The binder covers a largely helical surface of an FrmR-family DNA-binding transcriptional regulator from Bacillaceae, where hydrophobic patches lie among charged side chains. Every structure and outcome here is predicted; none is measured.

Target sequence: MKYDDNIKNRMKRIQGQISGVLKMMEEEKDCKDVVTQLSAVKSALDRTSALVVSKNLEACIRQADSDENAEKLINEAVNLLVKSR

Starting minibinder, 94 residues: HEDRSEEEKIAEFKELLRRLAREMLRIRREGRERGVSREEVEELLREIAEFMADLIEAAEDELFLESLGSAAEIADRFIDKLLSALERAAERNR

Folding the sequences together gives this model.
Amino acid sequence: MKYDDNIKNRMKRIQGQISGVLKMMEEEKDCKDVVTQLSAVKSALDRTSALVVSKNLEACIRQADSDENAEKLINEAVNLLVKSR
Amino acid sequence: HEDRSEEEKIAEFKELLRRLAREMLRIRREGRERGVSREEVEELLREIAEFMADLIEAAEDELFLESLGSAAEIADRFIDKLLSALERAAERNR
């Protein structure tokens, strides 16, 4: 799959957020502040993961060679996007 | 316990996502049939993909899953907006 700059830039931002959390720990910042920033990182990762799968579906639909193949890809992508419980 | 089961909520959410994905297929087909540029069609498909990502992020909140009827109404309006944009693009490219 070809990953566009939007997705890669989101990952680069997350790298910076993780580095920031490490710096906060080194500076002995309050636990509440560190955990708040960790929660923001987790949310950013979840958003990025959803985008990766949704963009993959969009690309597959663009390139699908039949409606039957597209329906199969839709069902596979939706199951991936929604955790089975 | 008081309302729909977790499995029922998840199934309804999956069906909403399937419906949005099928609208991507419809837009691809109609855009090609009406001579809309590949770039304009791809932008509309990207908008649906972004909206699906928004829904998935929201669905991590259990309160969102209890109000999927409202999410479905928002999705309907969003799709109508995109279908209108497709129609306008088709008129410009004639």

The binder's first helix covers target Ile61, Ile74, Val78 and Val82. Its second covers target Ala50, Leu51 and Leu57 and meets the charged Arg47, Lys55, Glu58 and Arg62. Each round mutates the working design, the best binder so far.

## Round 1: E42T

Next to the starting design, the E42T variant is predicted to bind about equally well. Threonine, on the second helix, still rests against target Arg62 but loses glutamate's salt bridge, suggesting that this charge pair is dispensable. The mutation is not kept.

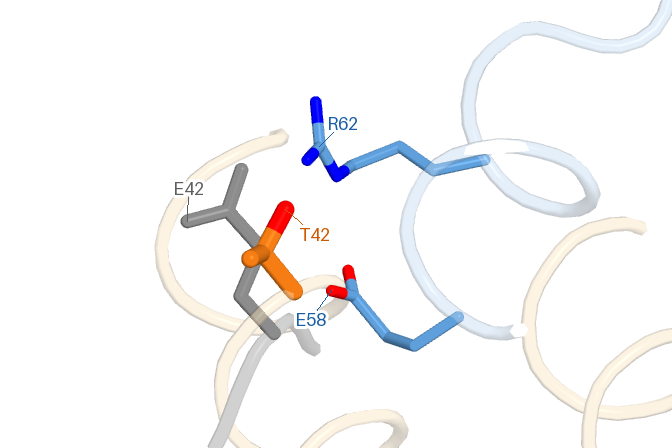
E42T beside target Glu58 and Arg62, with the old side chain gray, the new one orange and target residues blue. Throughout, dashed lines are the polar contacts of just the one model drawn; the text goes by what most predictions agree on, which may be fewer bonds.

## Round 2: A21G and L45R

Against the target, A21G with L45R makes for a worse predicted binder. Binder Ala21 lies against target Ile74, and binder Leu45 against target Glu58. The variant cannot be placed reliably, so contacts cannot show which mutation hurts. Both are dropped.

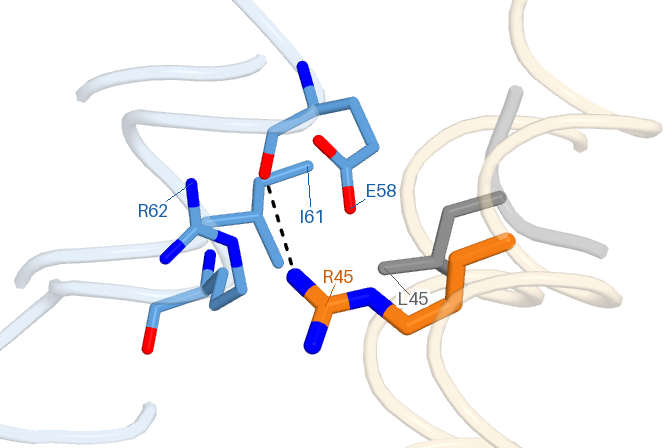
L45R with target Glu58, Ile61 and Arg62.

## Round 3: R38I and E50V

Carrying R38I and E50V, the binder is expected to bind like the working design, which stays. On the second helix, Ile38 removes a positive charge near target Arg62, while Val50 gives up a salt bridge to target Lys55. The relief and the loss may cancel.

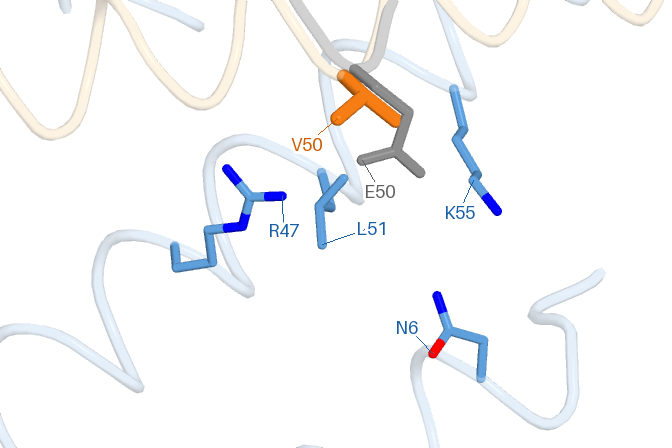
E50V with target Arg47, Leu51 and Lys55.

## Round 4: S5T

The S5T variant is modelled to bind about as well as the working design and is set aside. Neither side chain at this loop position makes lasting contact with the target.

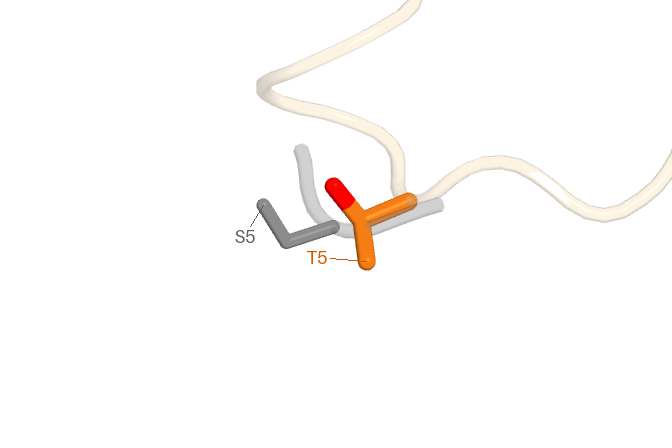
S5T, with no target residue near enough to draw.

## Round 5: E60D

E60D makes for essentially unchanged predicted binding. The shorter acid on the second helix gains a salt bridge to target Arg85 but remains near the negative target Asp46. Binder Glu60 stays.

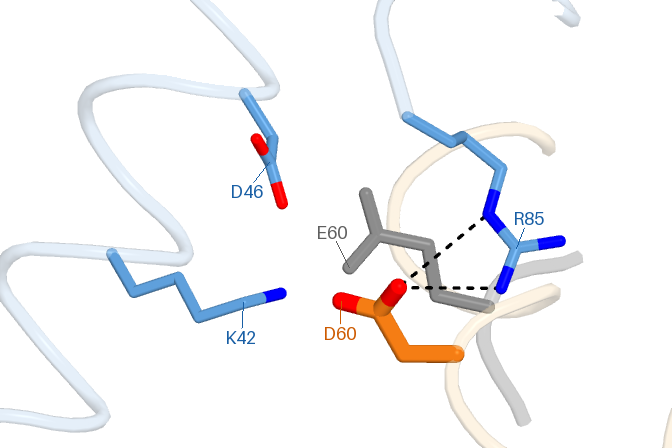
E60D with target Lys42, Asp46 and Arg85.

## Round 6: K14H, E42Q and E50M

Carrying K14H, E42Q and E50M, the binder is predicted to bind worse. The original residues supply a hydrogen bond to target Asn79 and salt bridges to target Arg62 and Lys55, respectively. Changing them together may cost too much polar pairing, but the variant's placement is uncertain. None is kept.

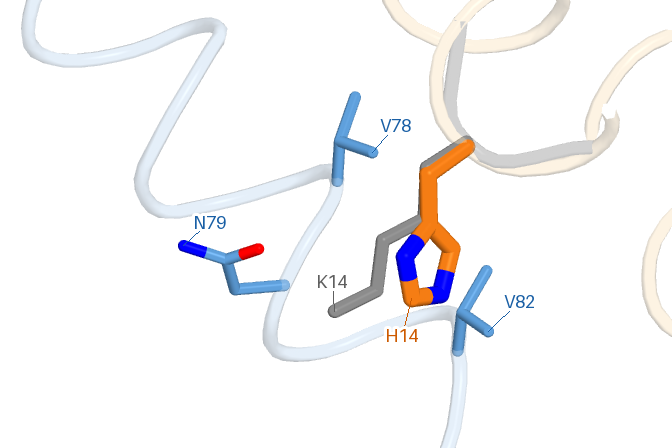
K14H laid onto the earlier design's pose, with target Val78, Asn79 and Val82.

## Round 7: L17Y and M52R

Next to the working design, the L17Y and M52R variant is computed to bind worse and is discarded. Binder Leu17 and Met52 cover target Val78 and Leu57. A bulky ring or a charge may suit these hydrophobic spots poorly, though no dependable model of the complex confirms this.

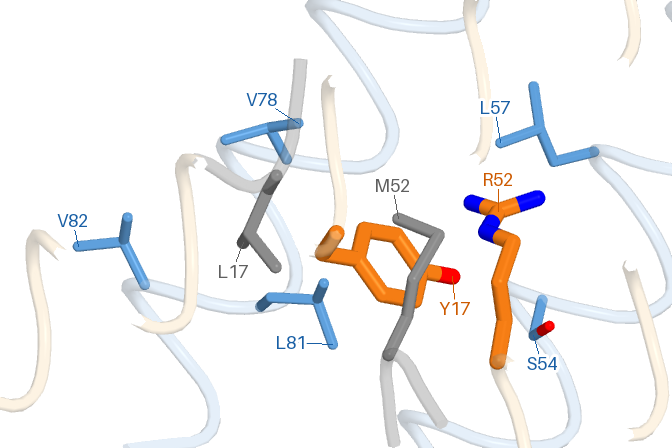
L17Y and M52R with target Leu57, Val78 and Leu81.

## Round 8: R29H, E42D and L45N

Together, R29H, E42D and L45N leave predicted binding about the same. Binder His29 loses arginine's salt bridge to target Asp67. Binder Asp42 keeps the bridge to target Arg62 but sits near the like-charged target Glu58, which binder Asn45 touches as leucine did. Position 45 seems to tolerate polarity, but the working design stands.

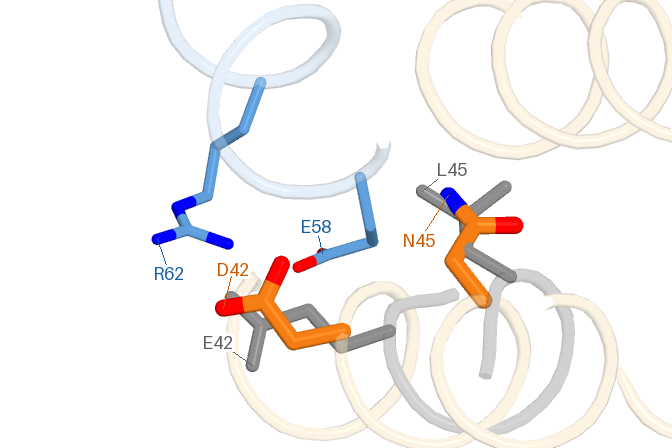
E42D and L45N with target Glu58 and Arg62.

## Round 9: R28K and E42A

Carrying R28K and E42A, the binder is predicted to bind better, and both are adopted. Lys28, on the first helix, keeps hydrogen bonds to the backbone of target Ile61 and Ala64 but loses that to Arg62. Binder Ala42 gives up its salt bridge, while binder Arg46 moves away from target Lys55 and onto Glu58. Easing that repulsion may help, though neither mutation is tested alone.

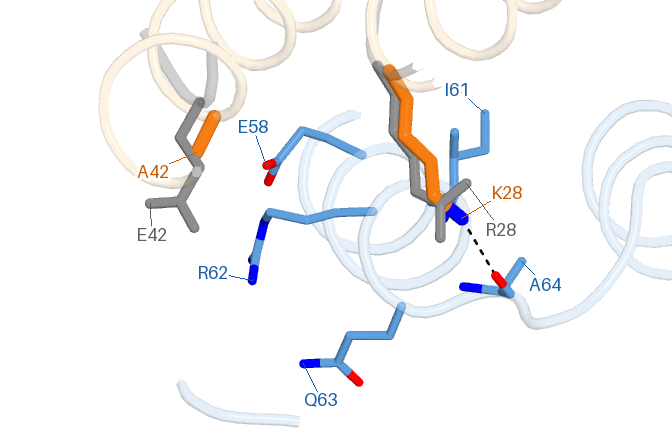
R28K and E42A with target Glu58, Ile61, Arg62 and Ala64.

## Round 10: R22S and L25I

Compared with the working design, the R22S and L25I variant is expected to bind worse. On the first helix, Ser22 loses the salt bridge to target Glu71, and Arg18 slips off target Val78. Binder Ile25 adds contact with target Glu71 and Ile74, apparently without compensating. The pair is dropped.

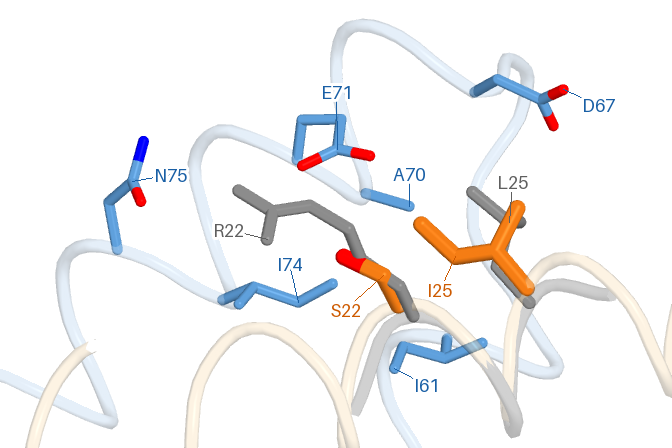
L25I and R22S with target Ile61, Ala70, Glu71 and Ile74.

## Round 11: D3G, A21G and D76E

Against the target, D3G, A21G and D76E make for a better predicted binder, and all carry forward. Binder positions 3, in a loop, and 76, on the fourth helix, have no stable target contact. Gly21 only grazes target Ile61 and Ile74, but binder Met24 now reaches target Leu57, and binder Ala49 gains a backbone hydrogen bond with target Ser54. Losing a methyl group may let the helices settle differently, although the other mutations could contribute.

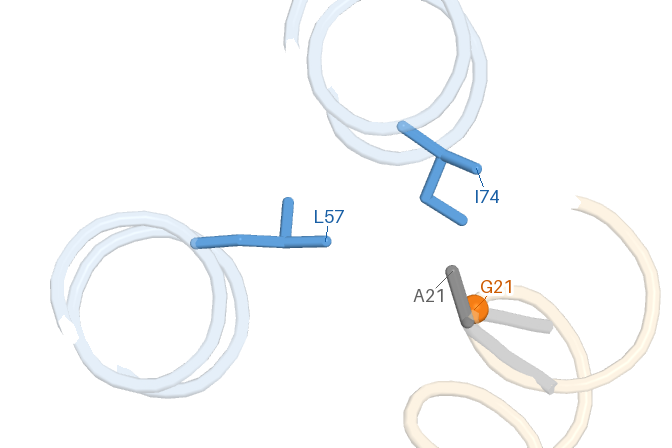
A21G with target Leu57 and Ile74.

## Round 12: I56F

With I56F, the binder is modelled to bind worse. On the second helix, phenylalanine retains target Ala50 and Leu81 and reaches Arg85, but binder Phe13 loses contact with target Val82. The larger ring may crowd this end of the interface, so isoleucine stays.

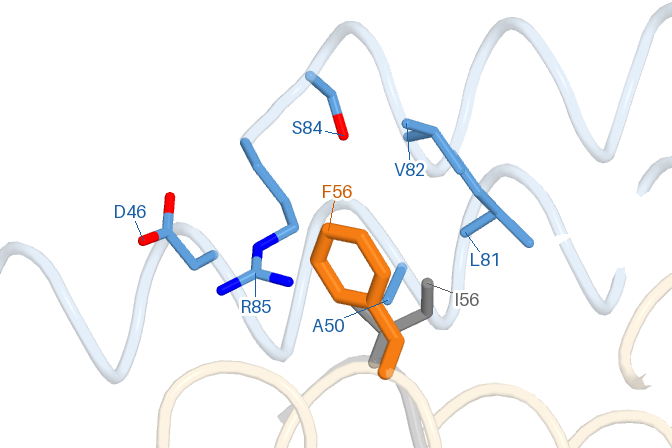
I56F with target Ala50, Leu81, Val82 and Arg85.

## Round 13: F13L

Next to the working design, the F13L variant is predicted to bind better and replaces it. Phenylalanine on the first helix rested on target Val82, which leucine only brushes. However, binder Ile10 and Ile56 now both reach that valine, and Ile56 also meets target Arg85. The smaller side chain seems to make room for its neighbours.

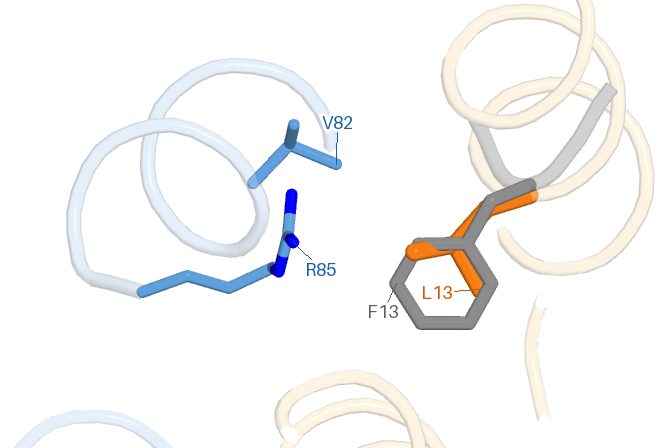
F13L with target Val82 and Arg85.

## Round 14: K14Y and L45H

K14Y with L45H makes for a worse computed binder, and neither is kept. Binder Tyr14 gains a hydrogen bond to target Asn79, which lysine lacks in the current model, while binder His45 loses leucine's contact with target Arg62. Binder Ile10 and Arg46 also part from target Val82 and Glu58, so lost packing may outweigh the new bond.

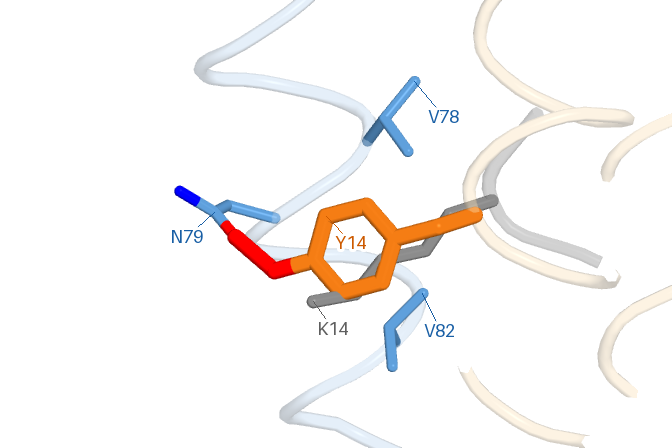
K14Y with target Val78, Asn79 and Val82.

## Round 15: M24Y, A42N and A49T

Carrying M24Y, A42N and A49T, the binder is expected to bind worse than the working design, which stays. Binder Tyr24 and Thr49 both hydrogen-bond to target Glu58, while Asn42 hardly meets the target. But position 24 loses target Leu57, and binder Lys28 loses its bond to the backbone of target Ile61. The added bulk may unsettle a close fit.

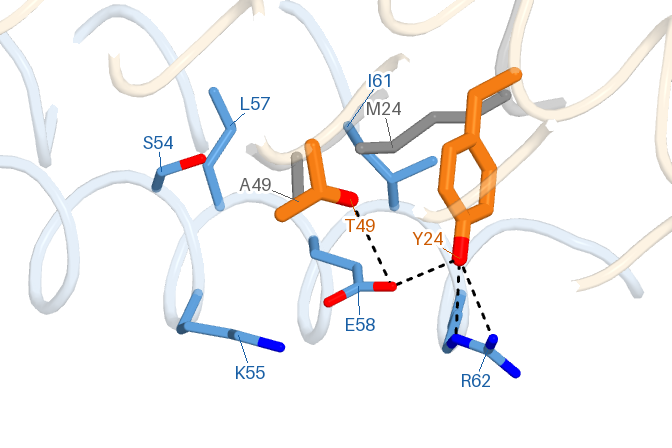
M24Y and A49T with target Ser54, Leu57, Glu58 and Arg62.

## Round 16: G21A and R46S

The G21A and R46S variant is predicted to bind about as well as the working design and is not adopted. Binder Ala21 restores packing against target Ile74. Binder Ser46 trades contact with target Glu58 for a hydrogen bond to target Lys55 and removes a positive charge near target Arg62. These effects may balance.

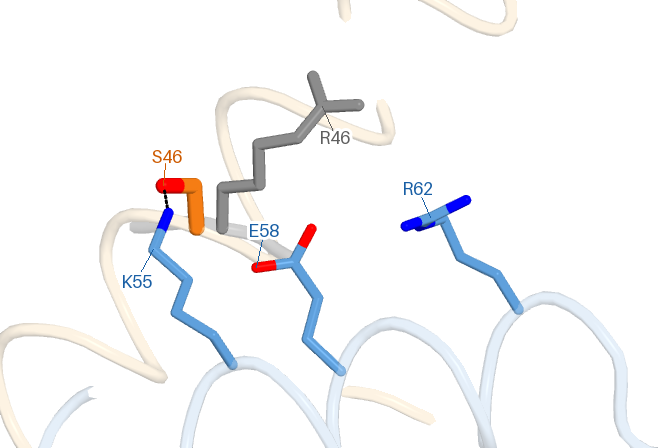
R46S with target Lys55, Glu58 and Arg62.

## Round 17: L45R and R46L

Against the target, L45R with R46L makes for a better predicted binder, and both are kept. Binder Arg45 forms a salt bridge with target Glu58, though near the positive target Arg62, and binder Leu46 maintains packing on that glutamate. Binder Lys28 gains a bond to the Arg62 backbone. L45R fared worse alongside A21G in round 2, when binder Arg46 was still present, so moving the charge may suit this site better than adding one, although the backgrounds also differ elsewhere.

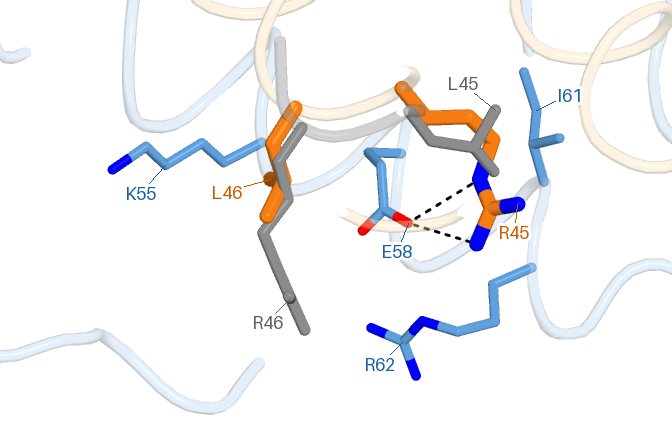
L45R and R46L with target Lys55, Glu58, Ile61 and Arg62.

## The resulting design

The best design comes from round 17 and is predicted to bind far better than the start. It carries D3G, F13L, A21G, R28K, E42A, L45R, R46L and D76E.

Final sequence: HEGRSEEEKIAELKELLRRLGREMLRIKREGRERGVSREEVAELRLEIAEFMADLIEAAEDELFLESLGSAAEIAERFIDKLLSALERAAERNR

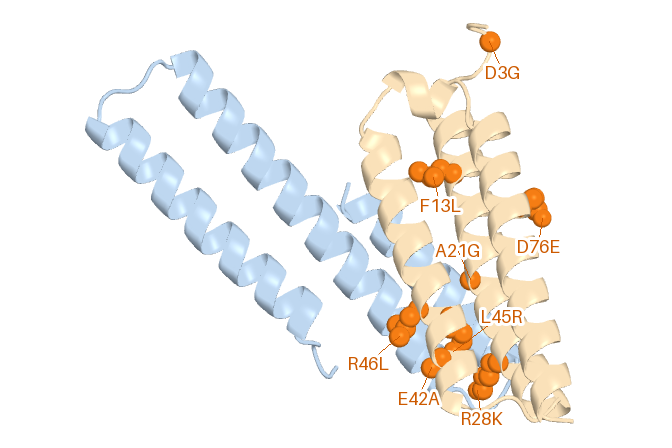
The final complex, with the target pale blue, the binder pale orange and side chains changed from the start as orange spheres.

## What this target wants

The predictions favor aliphatic side chains over the hydrophobic patches: binder Ile10 and Leu17 on target Val82 and Val78, binder Met24 and Met52 on target Leu57, and binder Ile56 on target Ala50 and Leu81. Leucine at binder position 13 and small residues at 21 and 49 appear to allow a close fit.

Among polar contacts, the favored design has binder Lys28 bonding to the target backbone at Ile61, Arg62 and Ala64. Binder Arg22 and Arg45 pair with target Glu71 and Glu58, and acids at binder positions 50, 54 and 57 meet target Arg47. The salt bridge from position 42 appears unnecessary.

The predictions disfavor phenylalanine at binder positions 13 and 56. Rings at 14, 17 and 24, arginine at 52 and serine at 22 also look unpromising, though each appears only alongside other mutations. Above all, they argue against bulk that gains a contact while displacing its neighbours.